Q: What surface of the target does this minibinder cover?

A: A patch of helices, strands and loops on BlaI, a transcriptional regulator from Actinomycetota, where nonpolar side chains lie among charged and polar ones. All structures and outcomes here are predicted rather than measured.

Q: The target sequence is: MRRMNGLGDLERAVMDTLWASPTPQTVRQVHEALSRDRSLAYTTVMTVLQRLAKKNLVTQIRDDRAHKYVPTHPREDLVASLMVDALSEADAPGSRHAALVSFVGRVGADEAEALRNALDELEAARGSSDTR

The 75-residue starting binder is: SKLTLKRLERFLELLKERKPEHEAEFKEVLDFFKEKIKKAKSAEEKNDYLVYLNEYLEHFVADNGLEDIAEEVRN

In silico complex, binder last:
């Protein structure tokens, strides 16, 4: 699939490392985490982190000794964005409806309940605004 | 300051002489940072590269046991 809507392999690996980390991480810490099973230059990891910061996917915390990085948003925000992008593949009239019906038919009971609850909350918010 | 170009080039010279197994990595990183600092468009961007370079150097020295060389160029 096209890469314009997502992250390259190394960008994703960096984000996964940051999302898995309980504290802000330096370039060295990310480099060490990723180098356990691959050969990577420090400068490559630094450049990827700078690029992710320009995309607002990570937030830089400046420090005179070593800059640190945190994810700007939780992992689920990226996942939701990818789901919305995938739905755009169904751009014909009615195709989005069919794709959503197919998706709902494939989710587990827990996800279906979560969707129902989310839709109920959305409808309640609109009801208070629309007096319905 | 400890990150002057002269000190870094002296460090590279001592690396070539005493610890040649680490020369290629250090030279590649030094060349990368020299290019980035030369092309930087603001003092803030230059400073960011200096912070990254210092972080790299501290760990490169510690990981490879190069403290005596690092101290020699500092003085």

How do they meet?

A: The binder's second helix sets V29, F32 and F33 against the patch formed by target T43 and M46. Its third helix supplies the rest, reaching from target R62 past Y42 to R28.

Q: The first trial is A43E+E44K+H59G. Gain, loss or no change?

A: A large predicted loss. In the third helix, binder A43 has no steady contact, E44 forms a salt bridge with target R62, and H59 hydrogen-bonds to target R28. The variant has no reliable placement. Lysine may repel R62, but the substitutions aren't separated.

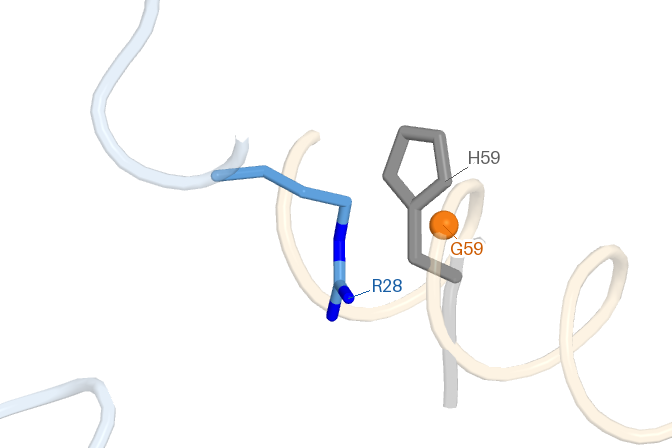
H59G is shown beside target R28, with the old side chain gray, the new residue orange and the target blue. Dashes in these pictures mark polar contacts in a single prediction; some don't hold up in repeat predictions, and the text doesn't count them.

Q: Explain what Y49M+Y52M+E55R does to binding.

A: It severely impairs predicted binding. Both binder tyrosines touch target M46, while E55 hydrogen-bonds to target T26, Y42 and the R28 backbone. No convincing complex forms afterward. Arginine cannot accept hydrogen bonds as glutamate does, and losing the rings may also matter.

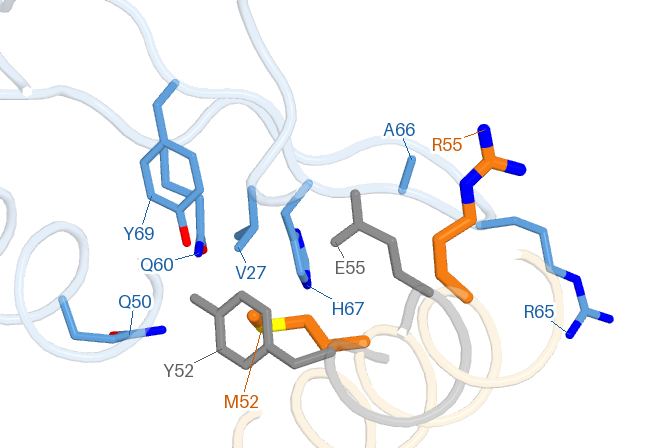
Y52M and E55R appear with target residues including V27, Q50 and H67.

Q: What happens if we go with F33Y+E55Q+Y56E?

A: Modelled binding gets much weaker. Binder F33 originally rests on target M46, and Y56 on target Y42; the variant's position is uncertain. Removing E55's charge or replacing Y56's ring with an acid could each contribute.

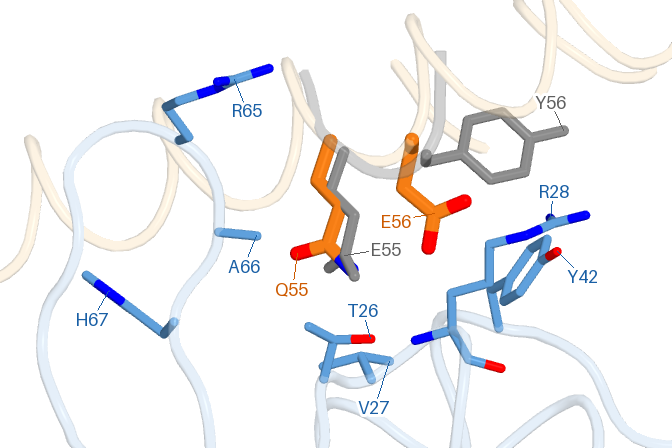
E55Q and Y56E are drawn near target T26, R28 and Y42.

Q: Would you expect F32Y+E44D+E55R to help the binder engage?

A: No, it should greatly hinder engagement. It adds a hydroxyl where binder F32 meets target T43 and M46, shortens the acid paired with target R62, and reverses E55's charge. No dependable pose emerges. Changing E55 is a recurring suspect.

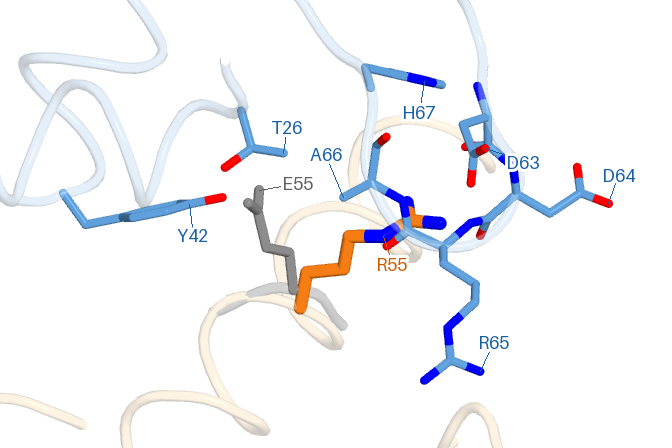
E55R is laid onto the starting pose near target T26, Y42 and A66.

Q: Gain, loss or no change from F33M+E44D+E55R?

A: A large loss in the prediction. A flexible methionine replaces the ring against target M46, and the new contacts cannot be assigned. This trial shares E44D+E55R with the previous one, which suggests the trouble lies in that pair.

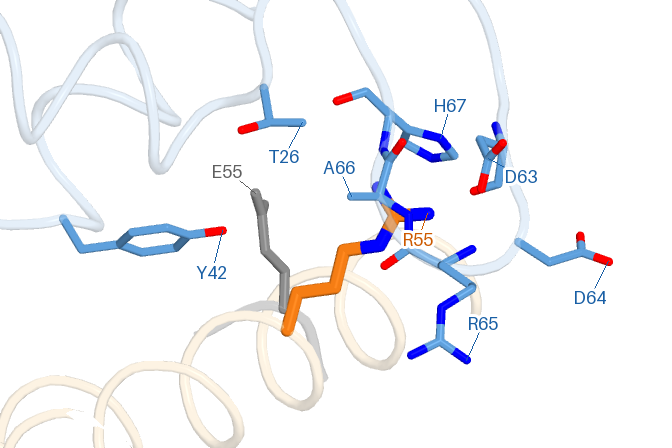
E55R is overlaid on the starting pose beside target T26, Y42 and R65.

Q: Explain what E44Q does alone.

A: It leaves predicted binding about the same. Glutamine loses the salt bridge but still lies against target R62, so the negative charge seems dispensable here. The starting design remains the current lead.

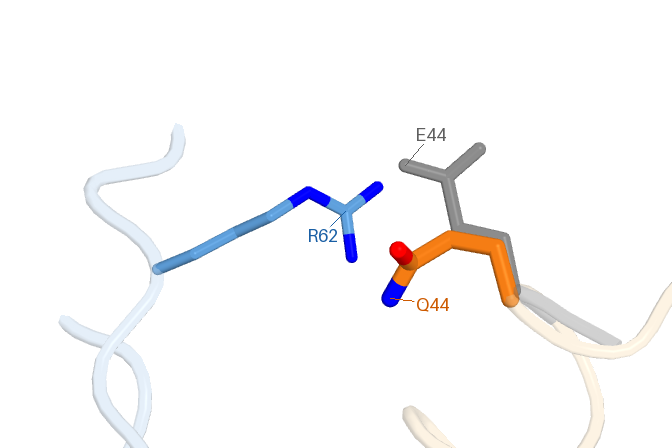
E44Q is shown with target R62.

Q: What happens with D48W+Y56F+H59W?

A: Computed binding weakens sharply. Binder D48 pairs with target R62 and hydrogen-bonds to H67, while binder Y56 and H59 meet target Y42 and R28. The variant cannot be placed reliably. Tryptophan removes D48's charge, and either bulky new ring could crowd the interface.

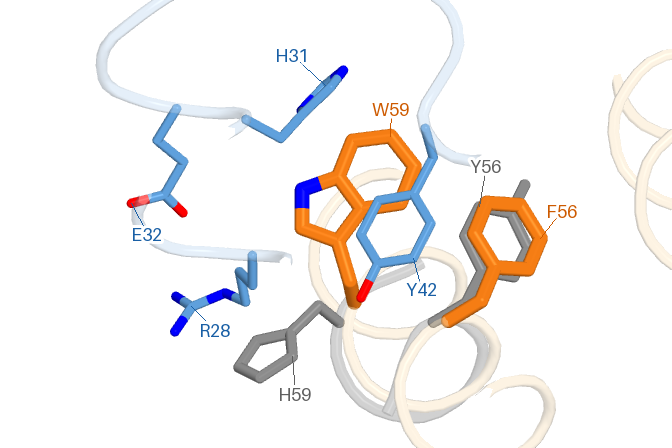
H59W and Y56F appear with target R28, H31, E32 and Y42.

Q: Would you expect K2R+H59G+E67Y to help?

A: Yes, it should help, and it becomes the current lead. Binder positions 2 and 67, in the first and fourth helices, make no steady contact before or after. G59 only grazes target R28, but binder D63 gains a salt bridge to that arginine. Binder F33 also gains target T43, while Y49 loses target M46 and Y52 loses target Q50. Removing histidine may free R28 for its new partner, though no single substitution can take the credit.

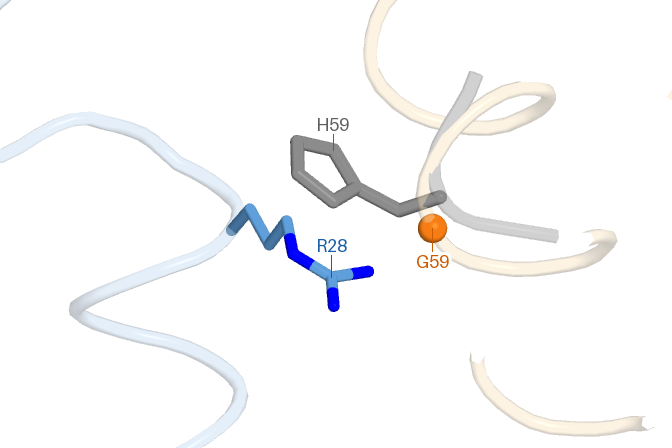
H59G is drawn next to target R28.

Q: On that lead, is Y56H a gain, a loss or no change?

A: A predicted loss. Histidine still touches target Y42, as tyrosine does, but its smaller, more polar ring probably makes a poorer packing partner.

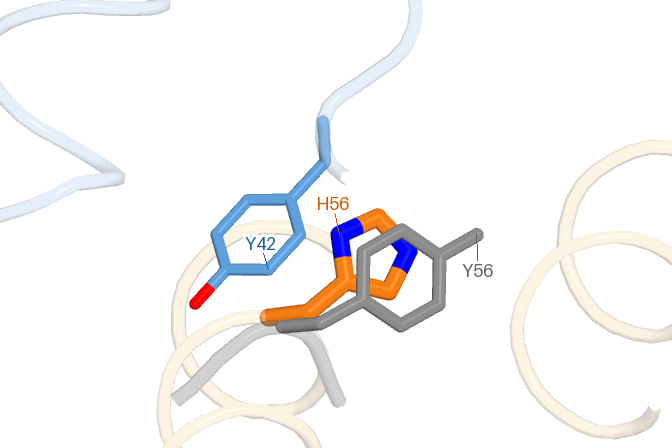
Y56H is shown against target Y42.

Q: Explain what E55S does to binding.

A: It drastically impairs modelled binding. Glutamate hydrogen-bonds to target T26, Y42 and the R28 backbone; with serine, no credible pose remains. Serine is presumably too short, and it lacks the charge. This trial isolates binder E55 as important.

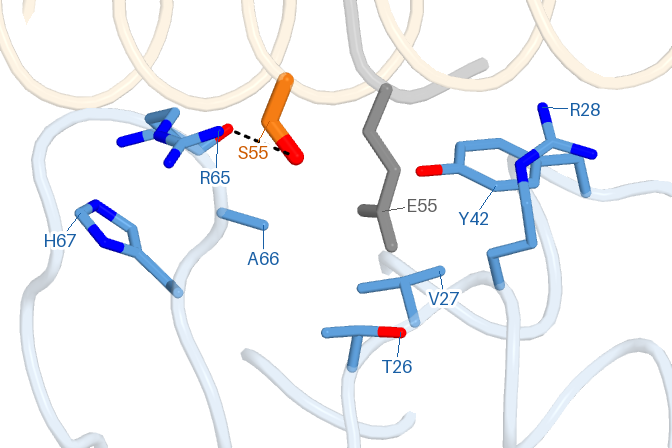
E55S appears among target residues including T26, R28 and Y42.

Q: What happens if we go with Y52F?

A: Predicted binding improves, making this the current lead. Dropping the hydroxyl removes hydrogen bonds to target Q60 and Y69. The ring still meets target V27, M46 and H67 and regains Q50, and the backbone hydrogen bond to target Y42 stays. Perhaps the hydroxyl's bonds don't repay the cost of taking it out of water.

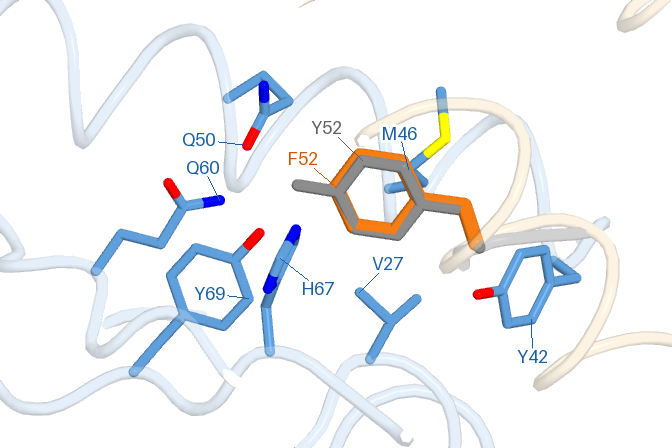
Y52F is drawn with target V27, M46, Q50, Q60, H67 and Y69.

Q: Would you expect F33E+F52W+E55D to help engagement?

A: No, it should hinder it badly. The binder shifts. Its E33 trades packing on target Y42, T43 and M46 for a hydrogen bond to Q50. W52 keeps only target M46 and Q50, and the shorter D55 holds target Y42 and touches M46 but loses T26 and R28. Binder V29 and F32 lose their contacts too. New contacts from binder D48 and Y56 apparently cannot compensate.

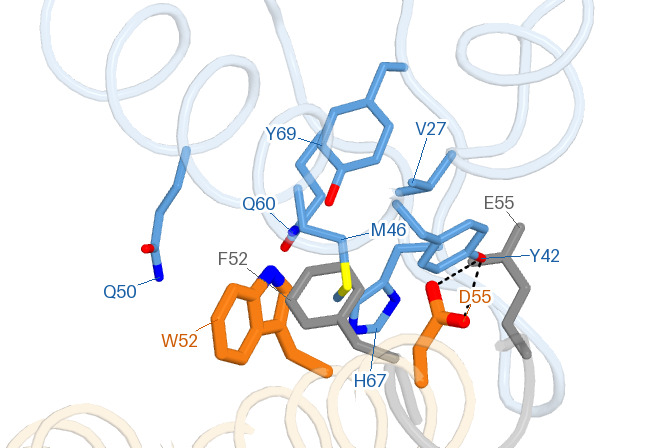
F52W and E55D appear with target residues including Y42, M46 and Q50.

Q: Gain, loss or no change from I37L+K41E+E44Q?

A: A predicted gain, and all three pass into the current lead. Binder positions 37, in the second helix, and 41, in the following loop, have no steady target contact either way. Q44 stays against target R62, with a hydrogen bond replacing the salt bridge. Since E44Q alone changes little in the starting design, the contacts don't explain this gain.

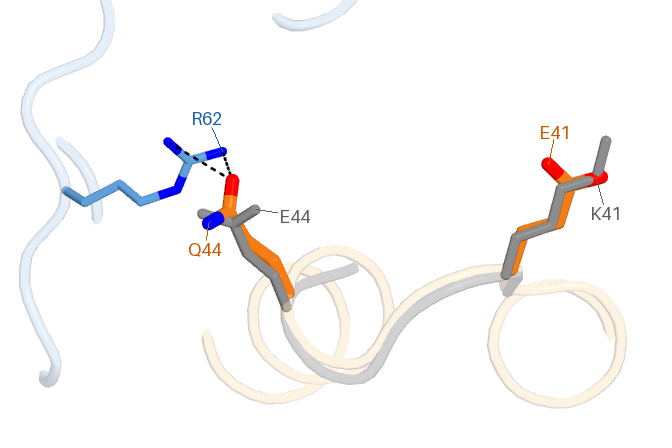
E44Q and K41E are shown with target R62.

Q: Explain what F33W+V51T+E55H does.

A: It strongly impairs expected binding. It enlarges the ring on target T43 and M46, adds polarity where binder V51 meets target D64, A66 and H67, and removes E55's carboxylate. No clear docking results. Losing E55 could be enough, judging by E55S.

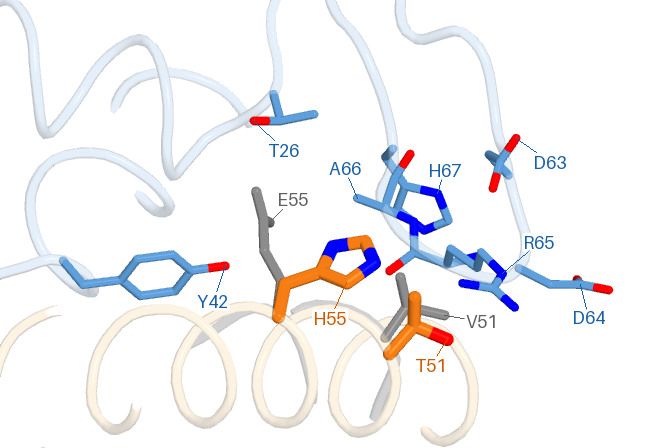
E55H and V51T are laid onto the earlier pose near target Y42, D64 and A66.

Q: What happens with F33Y+Q44H+V51P?

A: Binding is predicted to get far weaker. The substitutions alter residues facing target M46, R62 and the loop around A66, leaving the binder's placement unresolved. Proline is a plausible culprit, because it lacks the backbone hydrogen that helps hold a helix together.

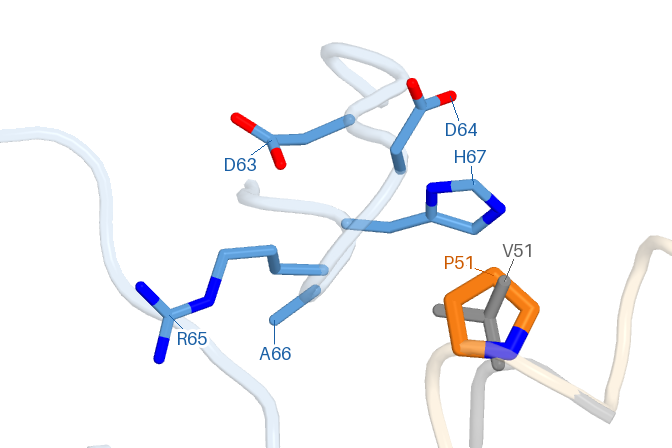
V51P is drawn beside the target loop from D63 to H67.

Q: Would you expect D48P to help?

A: No, it should hinder engagement severely. Proline cannot reproduce aspartate's salt bridge to target R62 or its hydrogen bond to H67, and no trustworthy pose is found. Lost contacts, a distorted third helix or both could be responsible.

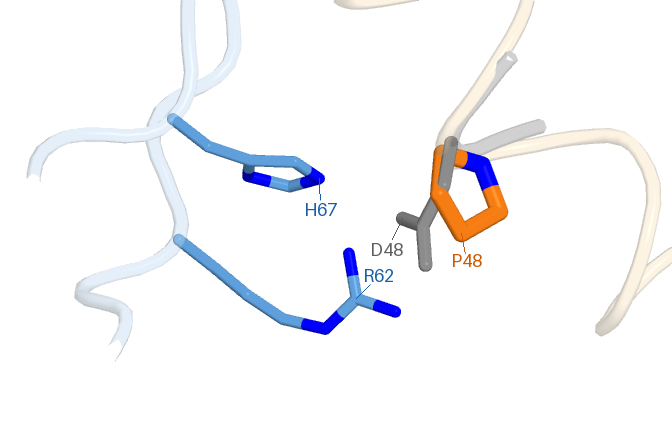
D48P appears with target R62 and H67.

Q: Gain, loss or no change from D48S+E55I+Y56F?

A: A large computed loss. The binder gives up the acids that engage target R62 and the site around T26, plus the hydroxyl on the ring beside Y42, and has no settled placement. Isoleucine's side chain cannot hydrogen-bond, which likely contributes. Y56F's own effect remains unknown.

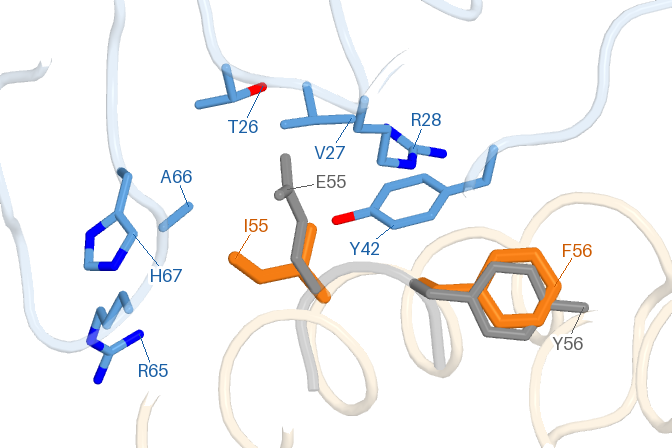
E55I and Y56F are overlaid on the earlier pose near target T26, R28 and Y42.

Q: Which design comes out best overall?

A: The one carrying K2R+I37L+K41E+E44Q+Y52F+H59G+E67Y. It is predicted to bind far better than the start, with a confidently modelled interface.

Its sequence is: SRLTLKRLERFLELLKERKPEHEAEFKEVLDFFKEKLKKAESAQEKNDYLVFLNEYLEGFVADNGLYDIAEEVRN

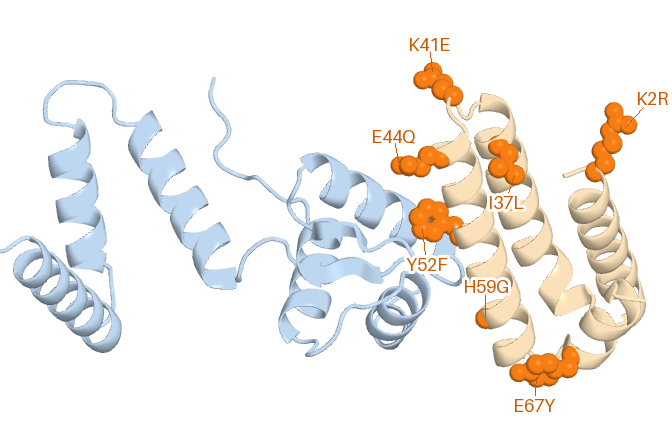
The whole final complex shows the target in pale blue and the binder in pale orange, with side chains that differ from the start as orange spheres.

Q: What does this target want from a binder?

A: The predictions favor a third helix that combines precisely placed acids with nonpolar packing. Glutamate at binder position 55 reaches target T26, Y42 and the backbone of V27 and R28, and every variant replacing it fares far worse. Binder D48 engages target R62 and H67, while neutral glutamine suffices at 44. Binder D63 pairs with target R28, possibly helped by glycine at 59, although it also sits near the like-charged target E32.

For packing, they favor phenylalanine over tyrosine at binder position 52, and tyrosine over histidine at 56. The best design keeps V51 against the target loop, and V29, F32 and F33 over the patch at target T43 and M46, though none of these four is varied alone. The predictions argue against replacing E55, putting proline in the third helix, or giving target Y42 a smaller, more polar partner at binder position 56.